Mutating a minibinder against photosystem II extrinsic protein V

The starting design is a 63-residue minibinder whose two helices, joined by an acidic loop, lie against a largely helical face of photosystem II extrinsic protein V from Cyanophyceae.

Target sequence: LTEELRTFPINAQGDTAVLSLKEIKKGQQVFNAACAQCHALGVTRTNPDVNLSPEALALATPPRDNIAALVDYIKNPTTYDGFVEISELHPSLKSSDIFPKMRNISEDDLYNVAGYILLQPKVRGEQWG

Starting binder: MSKEEIDILKQAYEDLSDAQDDAINKDDDDDVDDESFLKRDIIVAIASYILYLFWQLLRRLSR

Predicted structure:
């Protein structure tokens, strides 16, 4: 994995950051423990019409195609159109009583898993999502 | 299905989920090469599908 592949937008203003190989590996571990049950390989098993492809993330409201937006989504999950909070239906820091894998998710874990999600289409192409 | 039977299934799900996390995440230290990294996610996709079906069953029974 090159530094260019590990470079991601951190916000909607075009700023970027590089995640280290260690951060990517930690993101993989977090994703596999907390997200992969529904999102393995970038699908959404509970709702296949919306997935984790770059196109689907970009068309969300607000767009979720950067690290800060993905971190915000896991803190405050919403419907795809942004109108309804869904923490009772989707894993989040607010709903760790229903989704216990979320109980020990740190801010660094959120950063790392967001990077992992954005990495996958770069290395898997259309096999992600 | 009785409450006791549902509680047994919930415990089995949690045990399986914990065992899977331990098996998948424990021994793959710092190696993020392309082949090992990608292969692990395919293995997780297969294993997580079984857990997904189990979780869906528990949601329907817990209403």
């Amino acid at each position: 994995l090159t530094e260019e592949l590990r470079t991601f937008p951190i916000n909607a203003q075009g700023d970027t950051a590089v995640l280290s190989l260690k951060e990517i590996k930690k993101g993989q571990q977090v994703f596999n423990a907390a997200c992969a049950q529904c999102h393995a390989l970038g699908v959404t098993r509970t709702n296949p019409d919306v997935n984790l492809s770059p196109e689907a993330l970009a068309l969300a409201t607000p767009p979720r195609d950067n690290i800060a937006a993905l971190v915000d989504y896991i803190k405050n999950p919403t419907t795809y159109d942004g109108f309804v909070e869904i923490s009772e239906l989707h894993p989040s820091l607010k709903s760790s009583d229903i989704f216990p894998k979320m109980r020990n998710i740190s801010e660094d874990d959120l950063y790392n898993v967001a990077g992992y999600i954005l990495l996958q289409p770069k290395v898997r192409g259309e096999q992600w999502g | 299905m009785s409450k006791e039977e549902i509680d047994i299934l919930k415990q089995a799900y949690e045990d399986l989920s914990d065992a899977q996390d331990d098996a998948i995440n424990k021994d793959d230290d710092d190696d993020v090469d392309d082949e090992s990294f990608l292969k692990r996610d395919i293995i997780v996709a297969i294993a997580s599908y079984i857990l997904y079906l189990f979780w869906q069953l528990l949601r329907r029974l817990s209403r």

Binder helix 2 supplies most of the interface, running from target Tyr116 and Arg124 to the target loop bearing Arg45 and Thr46. Helix 1 and the connecting loop offer acidic side chains to target Lys101 and Lys25. All structures and outcomes here are computed, and none has been confirmed by experiment. Each trial mutates the best design so far and is compared with it, and only improvements are carried forward.

1. Q: In the computational model, do I24N and L38Y tighten or loosen the complex? A: They loosen it greatly. Binder Ile24 in helix 1 only grazes target Asn32, while Leu38 in helix 2 rests against target Arg124 and shares a backbone hydrogen bond with it. Both replacements add polar groups, but the variant has no reliable pose to show which one matters.

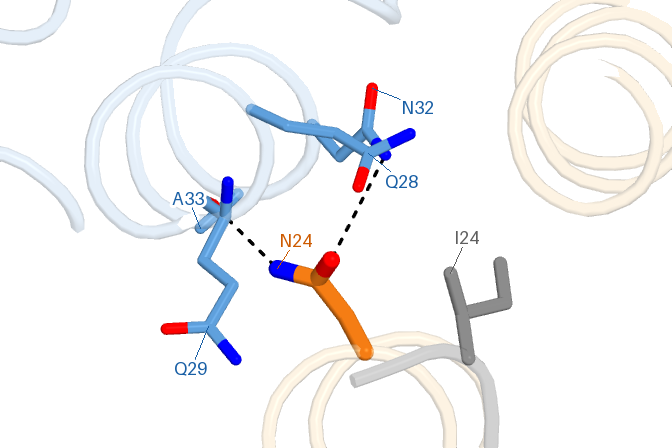
I24N beside target Gln28, Gln29, Asn32 and Ala33, with the old side chain gray, the new one orange and the target's residues blue. Here and below, any dashes link polar atoms that lie close in one sampled model; the description keeps to bonds found in a majority of the models.

2. Q: What would you expect Y13Q and S17D to do to binding strength, if anything? A: Probably weaken it severely, the model says. In helix 1, binder Tyr13 hydrogen-bonds to target Gln37, and binder Ser17 to target Lys101. Glutamine can also hydrogen-bond, and aspartate could pair with lysine, yet the variant cannot be placed with confidence, so the loss goes unexplained.

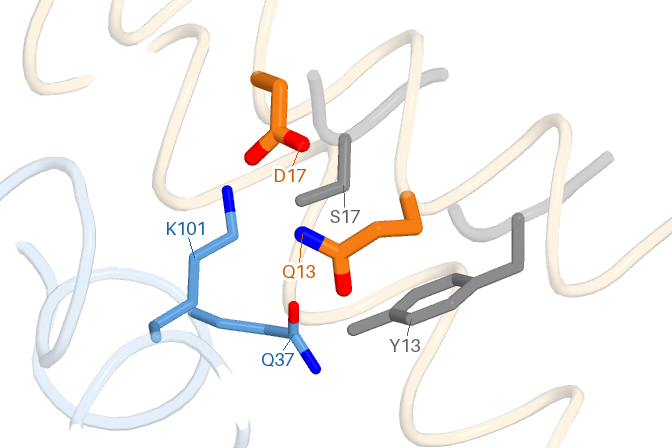
Y13Q and S17D laid onto the earlier pose, with target Gln37 and Lys101.

3. Q: Would I24Q and L51S tighten or loosen the grip on the target? A: Loosen it, by prediction. Binder Ile24 makes only glancing contact, while Leu51 in helix 2 lies against target Gln37. No dependable pose emerges afterward. Trading hydrophobic side chains for polar ones may cost packing, though the two effects cannot be separated.

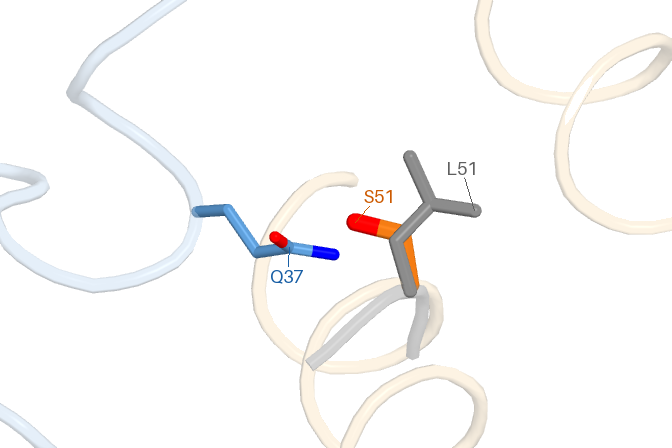
L51S next to target Gln37.

4. Q: Do D41R and V44S make this binder stickier? A: No, it is predicted to be far less sticky. In helix 2, binder Asp41 hydrogen-bonds to target Gln28 and Tyr116 and forms a salt bridge with target Arg124, while binder Val44 touches target Asn32. The new pose is uncertain. Arginine could repel target Arg124, and serine offers less packing surface than valine.

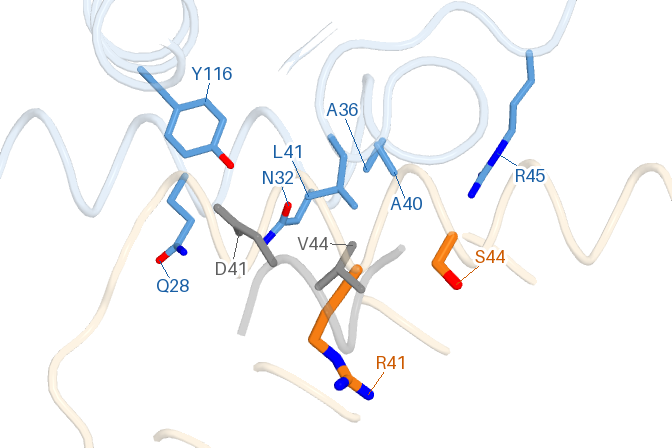
D41R and V44S laid onto the earlier pose, with target residues including Gln28, Asn32 and Tyr116.

5. Q: Do D28Y and Y52L sacrifice binding strength? A: Yes, computed strength falls. Binder Asp28 in the loop pairs with target Lys25. Binder Tyr52 in helix 2 covers target Cys38, Arg45 and Thr46 and hydrogen-bonds to that arginine's backbone. The variant finds no convincing placement, and losing either the charge or the ring could be responsible.

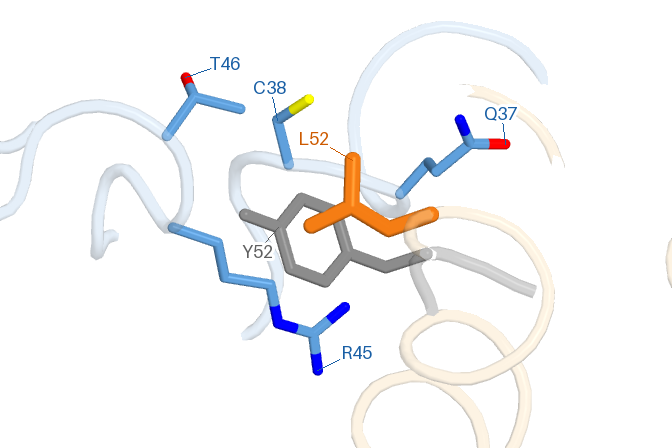
Y52L beside target Gln37, Cys38, Arg45 and Thr46.

6. Q: In the model, do N25P and R40K tighten or loosen the complex? A: They loosen it. Binder Asn25 in helix 1 leans on target Gln29, and Arg40 in helix 2 sits near the likewise positive target Lys25. Lysine retains that charge, while proline lacks the backbone hydrogen a helix uses. Helix distortion is plausible, but there is no trustworthy pose to check.

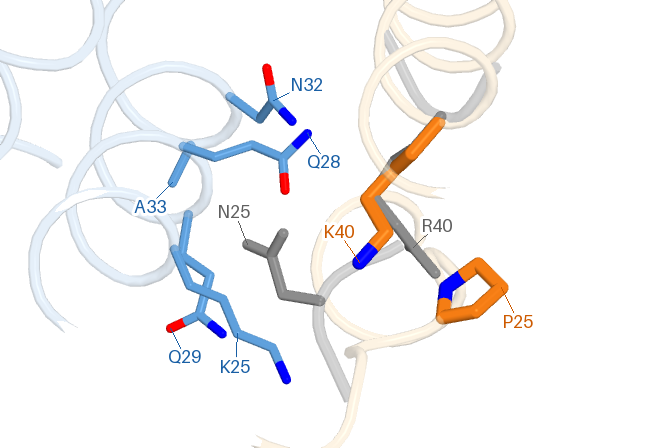
R40K and N25P near target Lys25, Gln28, Gln29, Asn32 and Ala33.

7. Q: What would you expect D29E and L38F to do to binding strength? A: Probably nothing, according to the model, so neither is kept. Binder loop residue 29 loses its faint touch on target Lys25. Binder Phe38 keeps the backbone hydrogen bond to target Arg124 but shifts its packing to target Val123, and binder Ile42 meets target Leu41. These gains and losses may cancel.

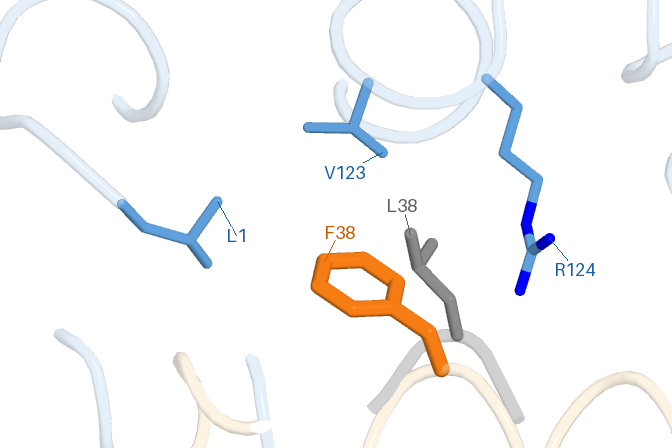
L38F beside target Leu1, Val123 and Arg124.

8. Q: Would V32F and S48T tighten or loosen the grip? A: Tighten it, by prediction, and both are carried forward. In the binder loop, Phe32 keeps valine's contacts with target Leu21 and Lys25 and also reaches target Leu1. In helix 2, Thr48 preserves serine's hydrogen bonds to target Ala36 and Arg45 while adding packing against target Ala36 and Gln37. Binder Asp34 also engages target Leu1, and binder Leu38 meets target Val123. Extra nonpolar surface with the hydrogen bonds intact probably explains the pair's gain.

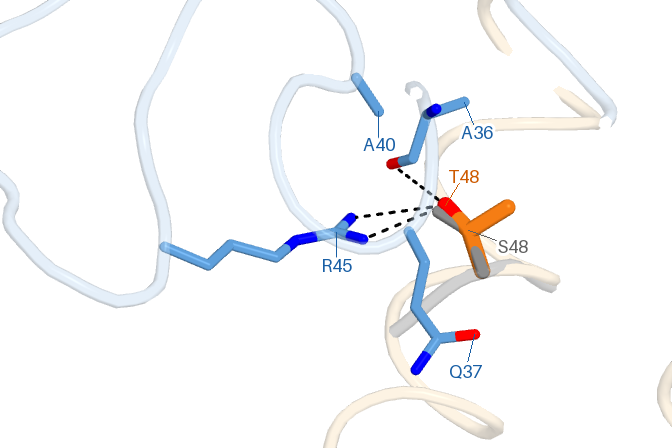
S48T among target Ala36, Gln37, Ala40 and Arg45.

9. Q: Do D27E and A45E make the binder stickier? A: No, much less sticky in the model. Binder Asp27 in the loop merely brushes target Gln29, whereas Ala45 in helix 2 nestles against target Leu41 and shares a backbone hydrogen bond with target Arg45. The variant's placement is unresolved. A long, charged glutamate may fit poorly in alanine's space, though it is not tested alone.

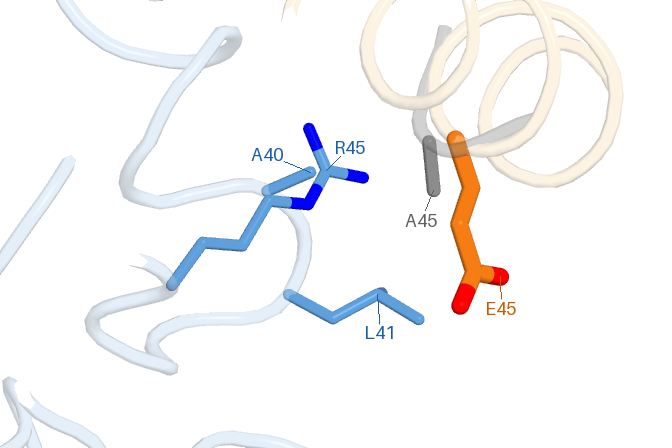
A45E beside target Ala40, Leu41 and Arg45.

10. Q: Do D18S and L38Y sacrifice binding strength? A: Yes, predicted strength drops. Replacing Asp18 in binder helix 1 removes a salt bridge to target Lys101, and serine finds no lasting partner. Binder Tyr38 retains contact with target Val123 and the backbone hydrogen bond to target Arg124, but stops packing against that arginine. Either loss could contribute.

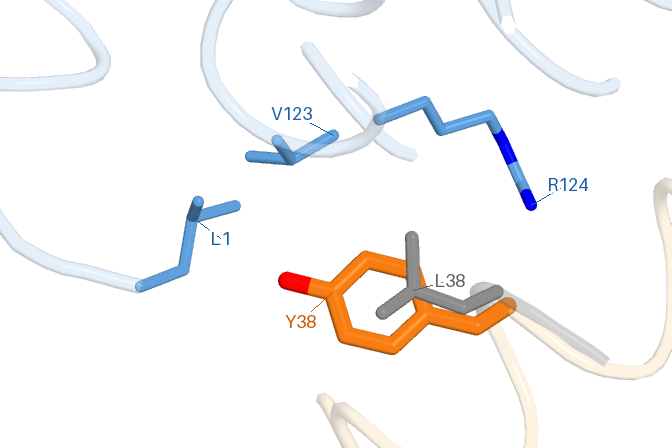
L38Y near target Leu1, Val123 and Arg124.

11. Q: Do F37L and T48F tighten or loosen the modelled complex? A: They loosen it sharply. Binder Phe37 in helix 2 sits among target Ile24, Lys25, Gln28, Tyr116 and Leu119, and binder Thr48 hydrogen-bonds to target Ala36 and Arg45. No credible pose remains. Leucine may underfill the first site, while phenylalanine removes the hydroxyl and may crowd the second.

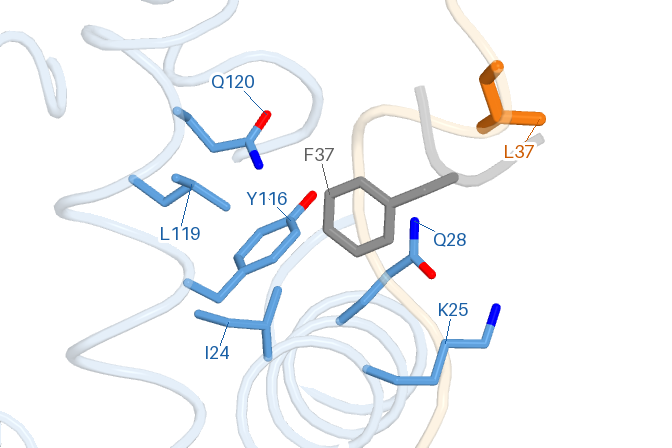
F37L laid onto the earlier pose, with target residues including Ile24, Gln28, Tyr116 and Leu119.

12. Q: What should D21Y and V44A do to binding strength, if anything? A: They are expected to weaken it. Binder Asp21 in helix 1 forms a salt bridge with target Lys101, whereas tyrosine lies against target Ala33 instead. Binder Ala44 still touches target Asn32, as valine does. The lost charge pair is a likely cause, though alanine's smaller size may also count.

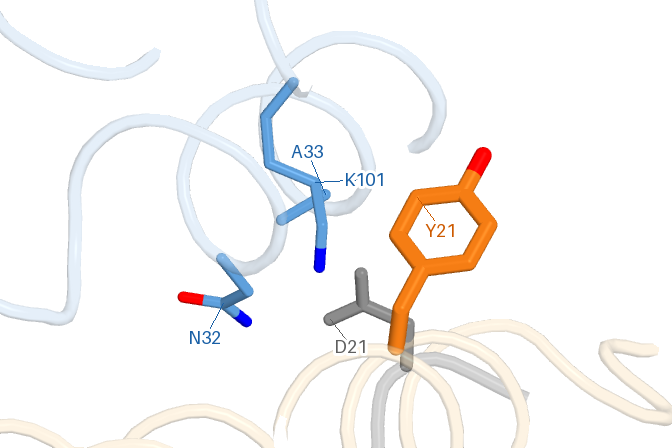
D21Y with target Asn32, Ala33 and Lys101.

13. Q: Would D18E and F37L tighten or loosen the grip? A: Loosen it greatly, in the prediction. Binder Glu18 keeps aspartate's charge but not its salt bridge to target Lys101. Binder Leu37 holds none of phenylalanine's contacts, and neighboring Leu38 loses its backbone hydrogen bond to target Arg124. This suggests that the ring helps seat this end of helix 2, although D18E may share the blame.

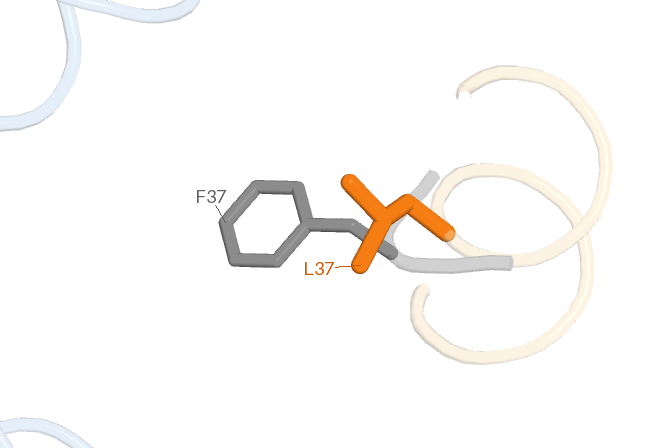
F37L with the old binder laid onto the new pose, where no target residue is near enough to draw.

14. Q: Do F37M and V44L make the binder stickier? A: No, its computed stickiness falls a long way. Methionine replaces the binder ring lying against target Tyr116 and Leu119, and leucine enlarges the side chain facing target Asn32. The resulting pose is unreliable. A flexible chain may be a poor substitute for a flat ring, but V44L prevents a clean comparison.

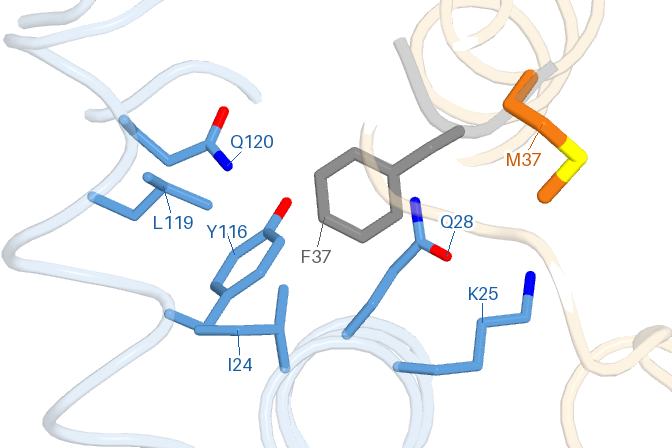
F37M laid onto the earlier pose, with target residues including Ile24, Gln28, Tyr116 and Leu119.

15. Q: Do F37L and L38E sacrifice binding strength? A: Yes, a great deal of predicted strength is lost. The binder again gives up the Phe37 ring, and a charge replaces the leucine resting on target Val123 and Arg124. Glutamate might pair with that arginine, but no firm pose supports this. Stripping nonpolar surface from adjacent positions plausibly outweighs any attraction.

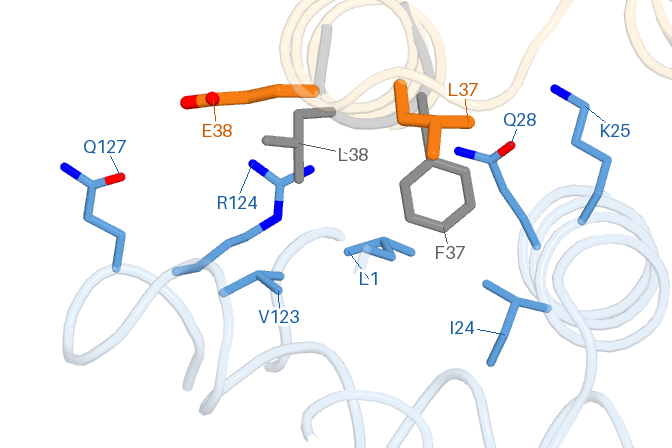
F37L and L38E laid onto the earlier pose, with target residues including Ile24, Gln28, Val123 and Arg124.

16. Q: In the model, do D34E and V44Y tighten or loosen the complex? A: They tighten it, and both are kept. Early in helix 2, binder Glu34 retains aspartate's hydrogen bond to the backbone of target Leu1 but not its packing. Binder Tyr44, like valine, lies on target Asn32, and binder Ile24 gains contact with target Gln29 and Ala33. A broader side chain at 44 or a better-seated helix 1 may help, but neither mutation is isolated.

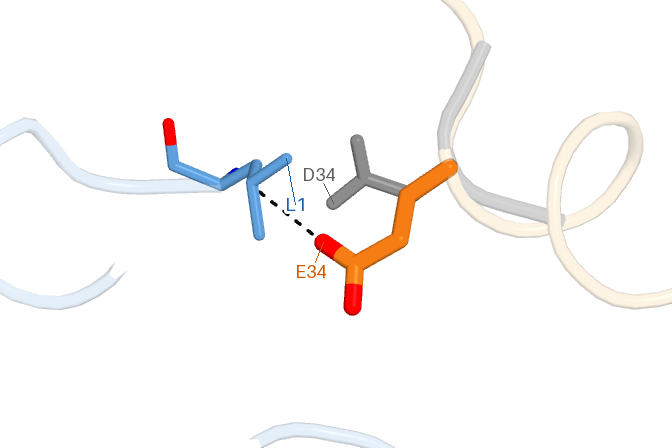
D34E beside target Leu1.

17. Q: What would you expect F32V and T48S to do to binding strength? A: Probably weaken it greatly, the model says. Binder Val32 touches target Leu21 and Lys25 but misses target Leu1, which also loses its hydrogen bond with binder Glu34. Binder Ser48 keeps its hydrogen bonds but no longer presses on target Gln37. Reversing trial 8 supports the value of that packing, without showing which position matters more.

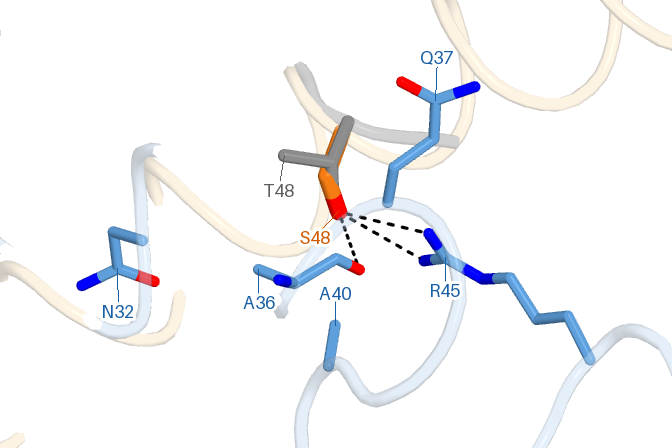
T48S among target Asn32, Ala36, Gln37, Ala40 and Arg45.

18. Q: Would R40P and D41E tighten or loosen the grip? A: The predicted grip becomes far looser, and the pose shifts. Binder Pro40 loses arginine's contact with target Gln28. Binder Glu41 keeps the salt bridge to target Arg124 but trades hydrogen bonds with target Gln28, Asn32 and Tyr116 for contacts with target Phe31, Ala36, Ala40 and Leu41. Proline may distort helix 2, and glutamate may be too long for aspartate's network.

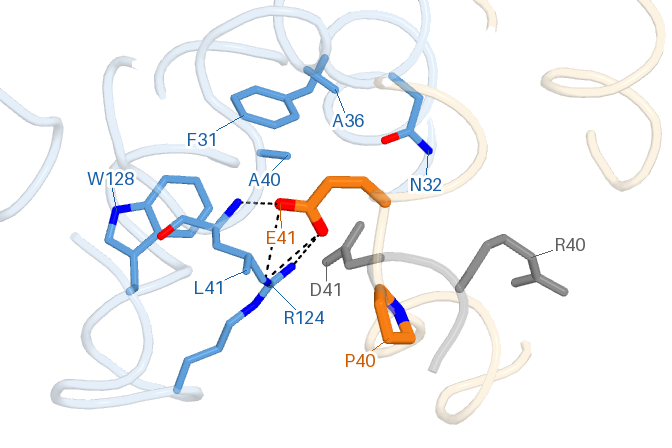
D41E and R40P with target residues including Phe31, Ala36, Leu41 and Arg124.

19. Q: Do D27N and Y52F make the binder stickier? A: Yes, it is modelled as stickier, and both are kept. Binder Asp27 by now has a salt bridge to target Lys25 and a backbone hydrogen bond to target Gln29, while asparagine only skims the latter. Binder Phe52 gives up tyrosine's hydrogen bond to target Arg45 but still lies against it and adds target Thr46. Binder Arg40 also no longer sits close to target Lys25. Better ring packing or less repulsion may outweigh the lost polar contacts.

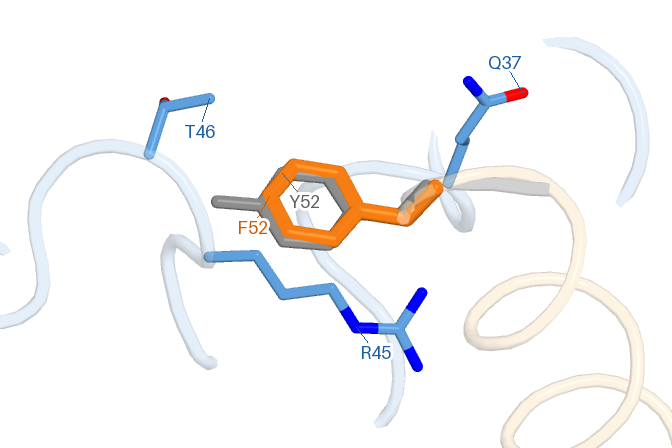
Y52F beside target Gln37, Arg45 and Thr46.

The best design overall comes from trial 19 and carries D27N, V32F, D34E, V44Y, S48T and Y52F. It is predicted to bind far better than the start, with a confidently modelled interface.

Final binder: MSKEEIDILKQAYEDLSDAQDDAINKNDDDDFDEESFLKRDIIYAIATYILFLFWQLLRRLSR

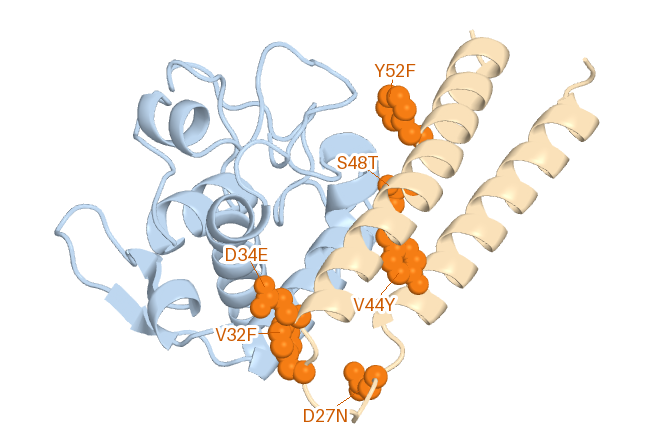
The final complex, with the target pale blue, the binder pale orange and the side chains that differ from the start as orange spheres.

Because the mutations come in pairs, preferences at single positions are inferences. The predictions favor an interface carried by binder helix 2: Phe37 against target Ile24, Tyr116 and Leu119, a short acidic Asp41 between target Gln28, Tyr116 and Arg124, and a small Ala45 beside target Leu41. They also favor binder Thr48, which combines a hydroxyl with modest packing, aromatic rings at 32, 44 and 52, and leucine or phenylalanine at 38. Acidic binder residues at 21 and 28 suit target Lys101 and Lys25, and binder Glu34 reaches the backbone of target Leu1.

On the binder, the predictions argue against proline within either helix, leucine or methionine at 37, a longer or positive side chain at 41, glutamate at 38 or 45, and a bulky ring at 48.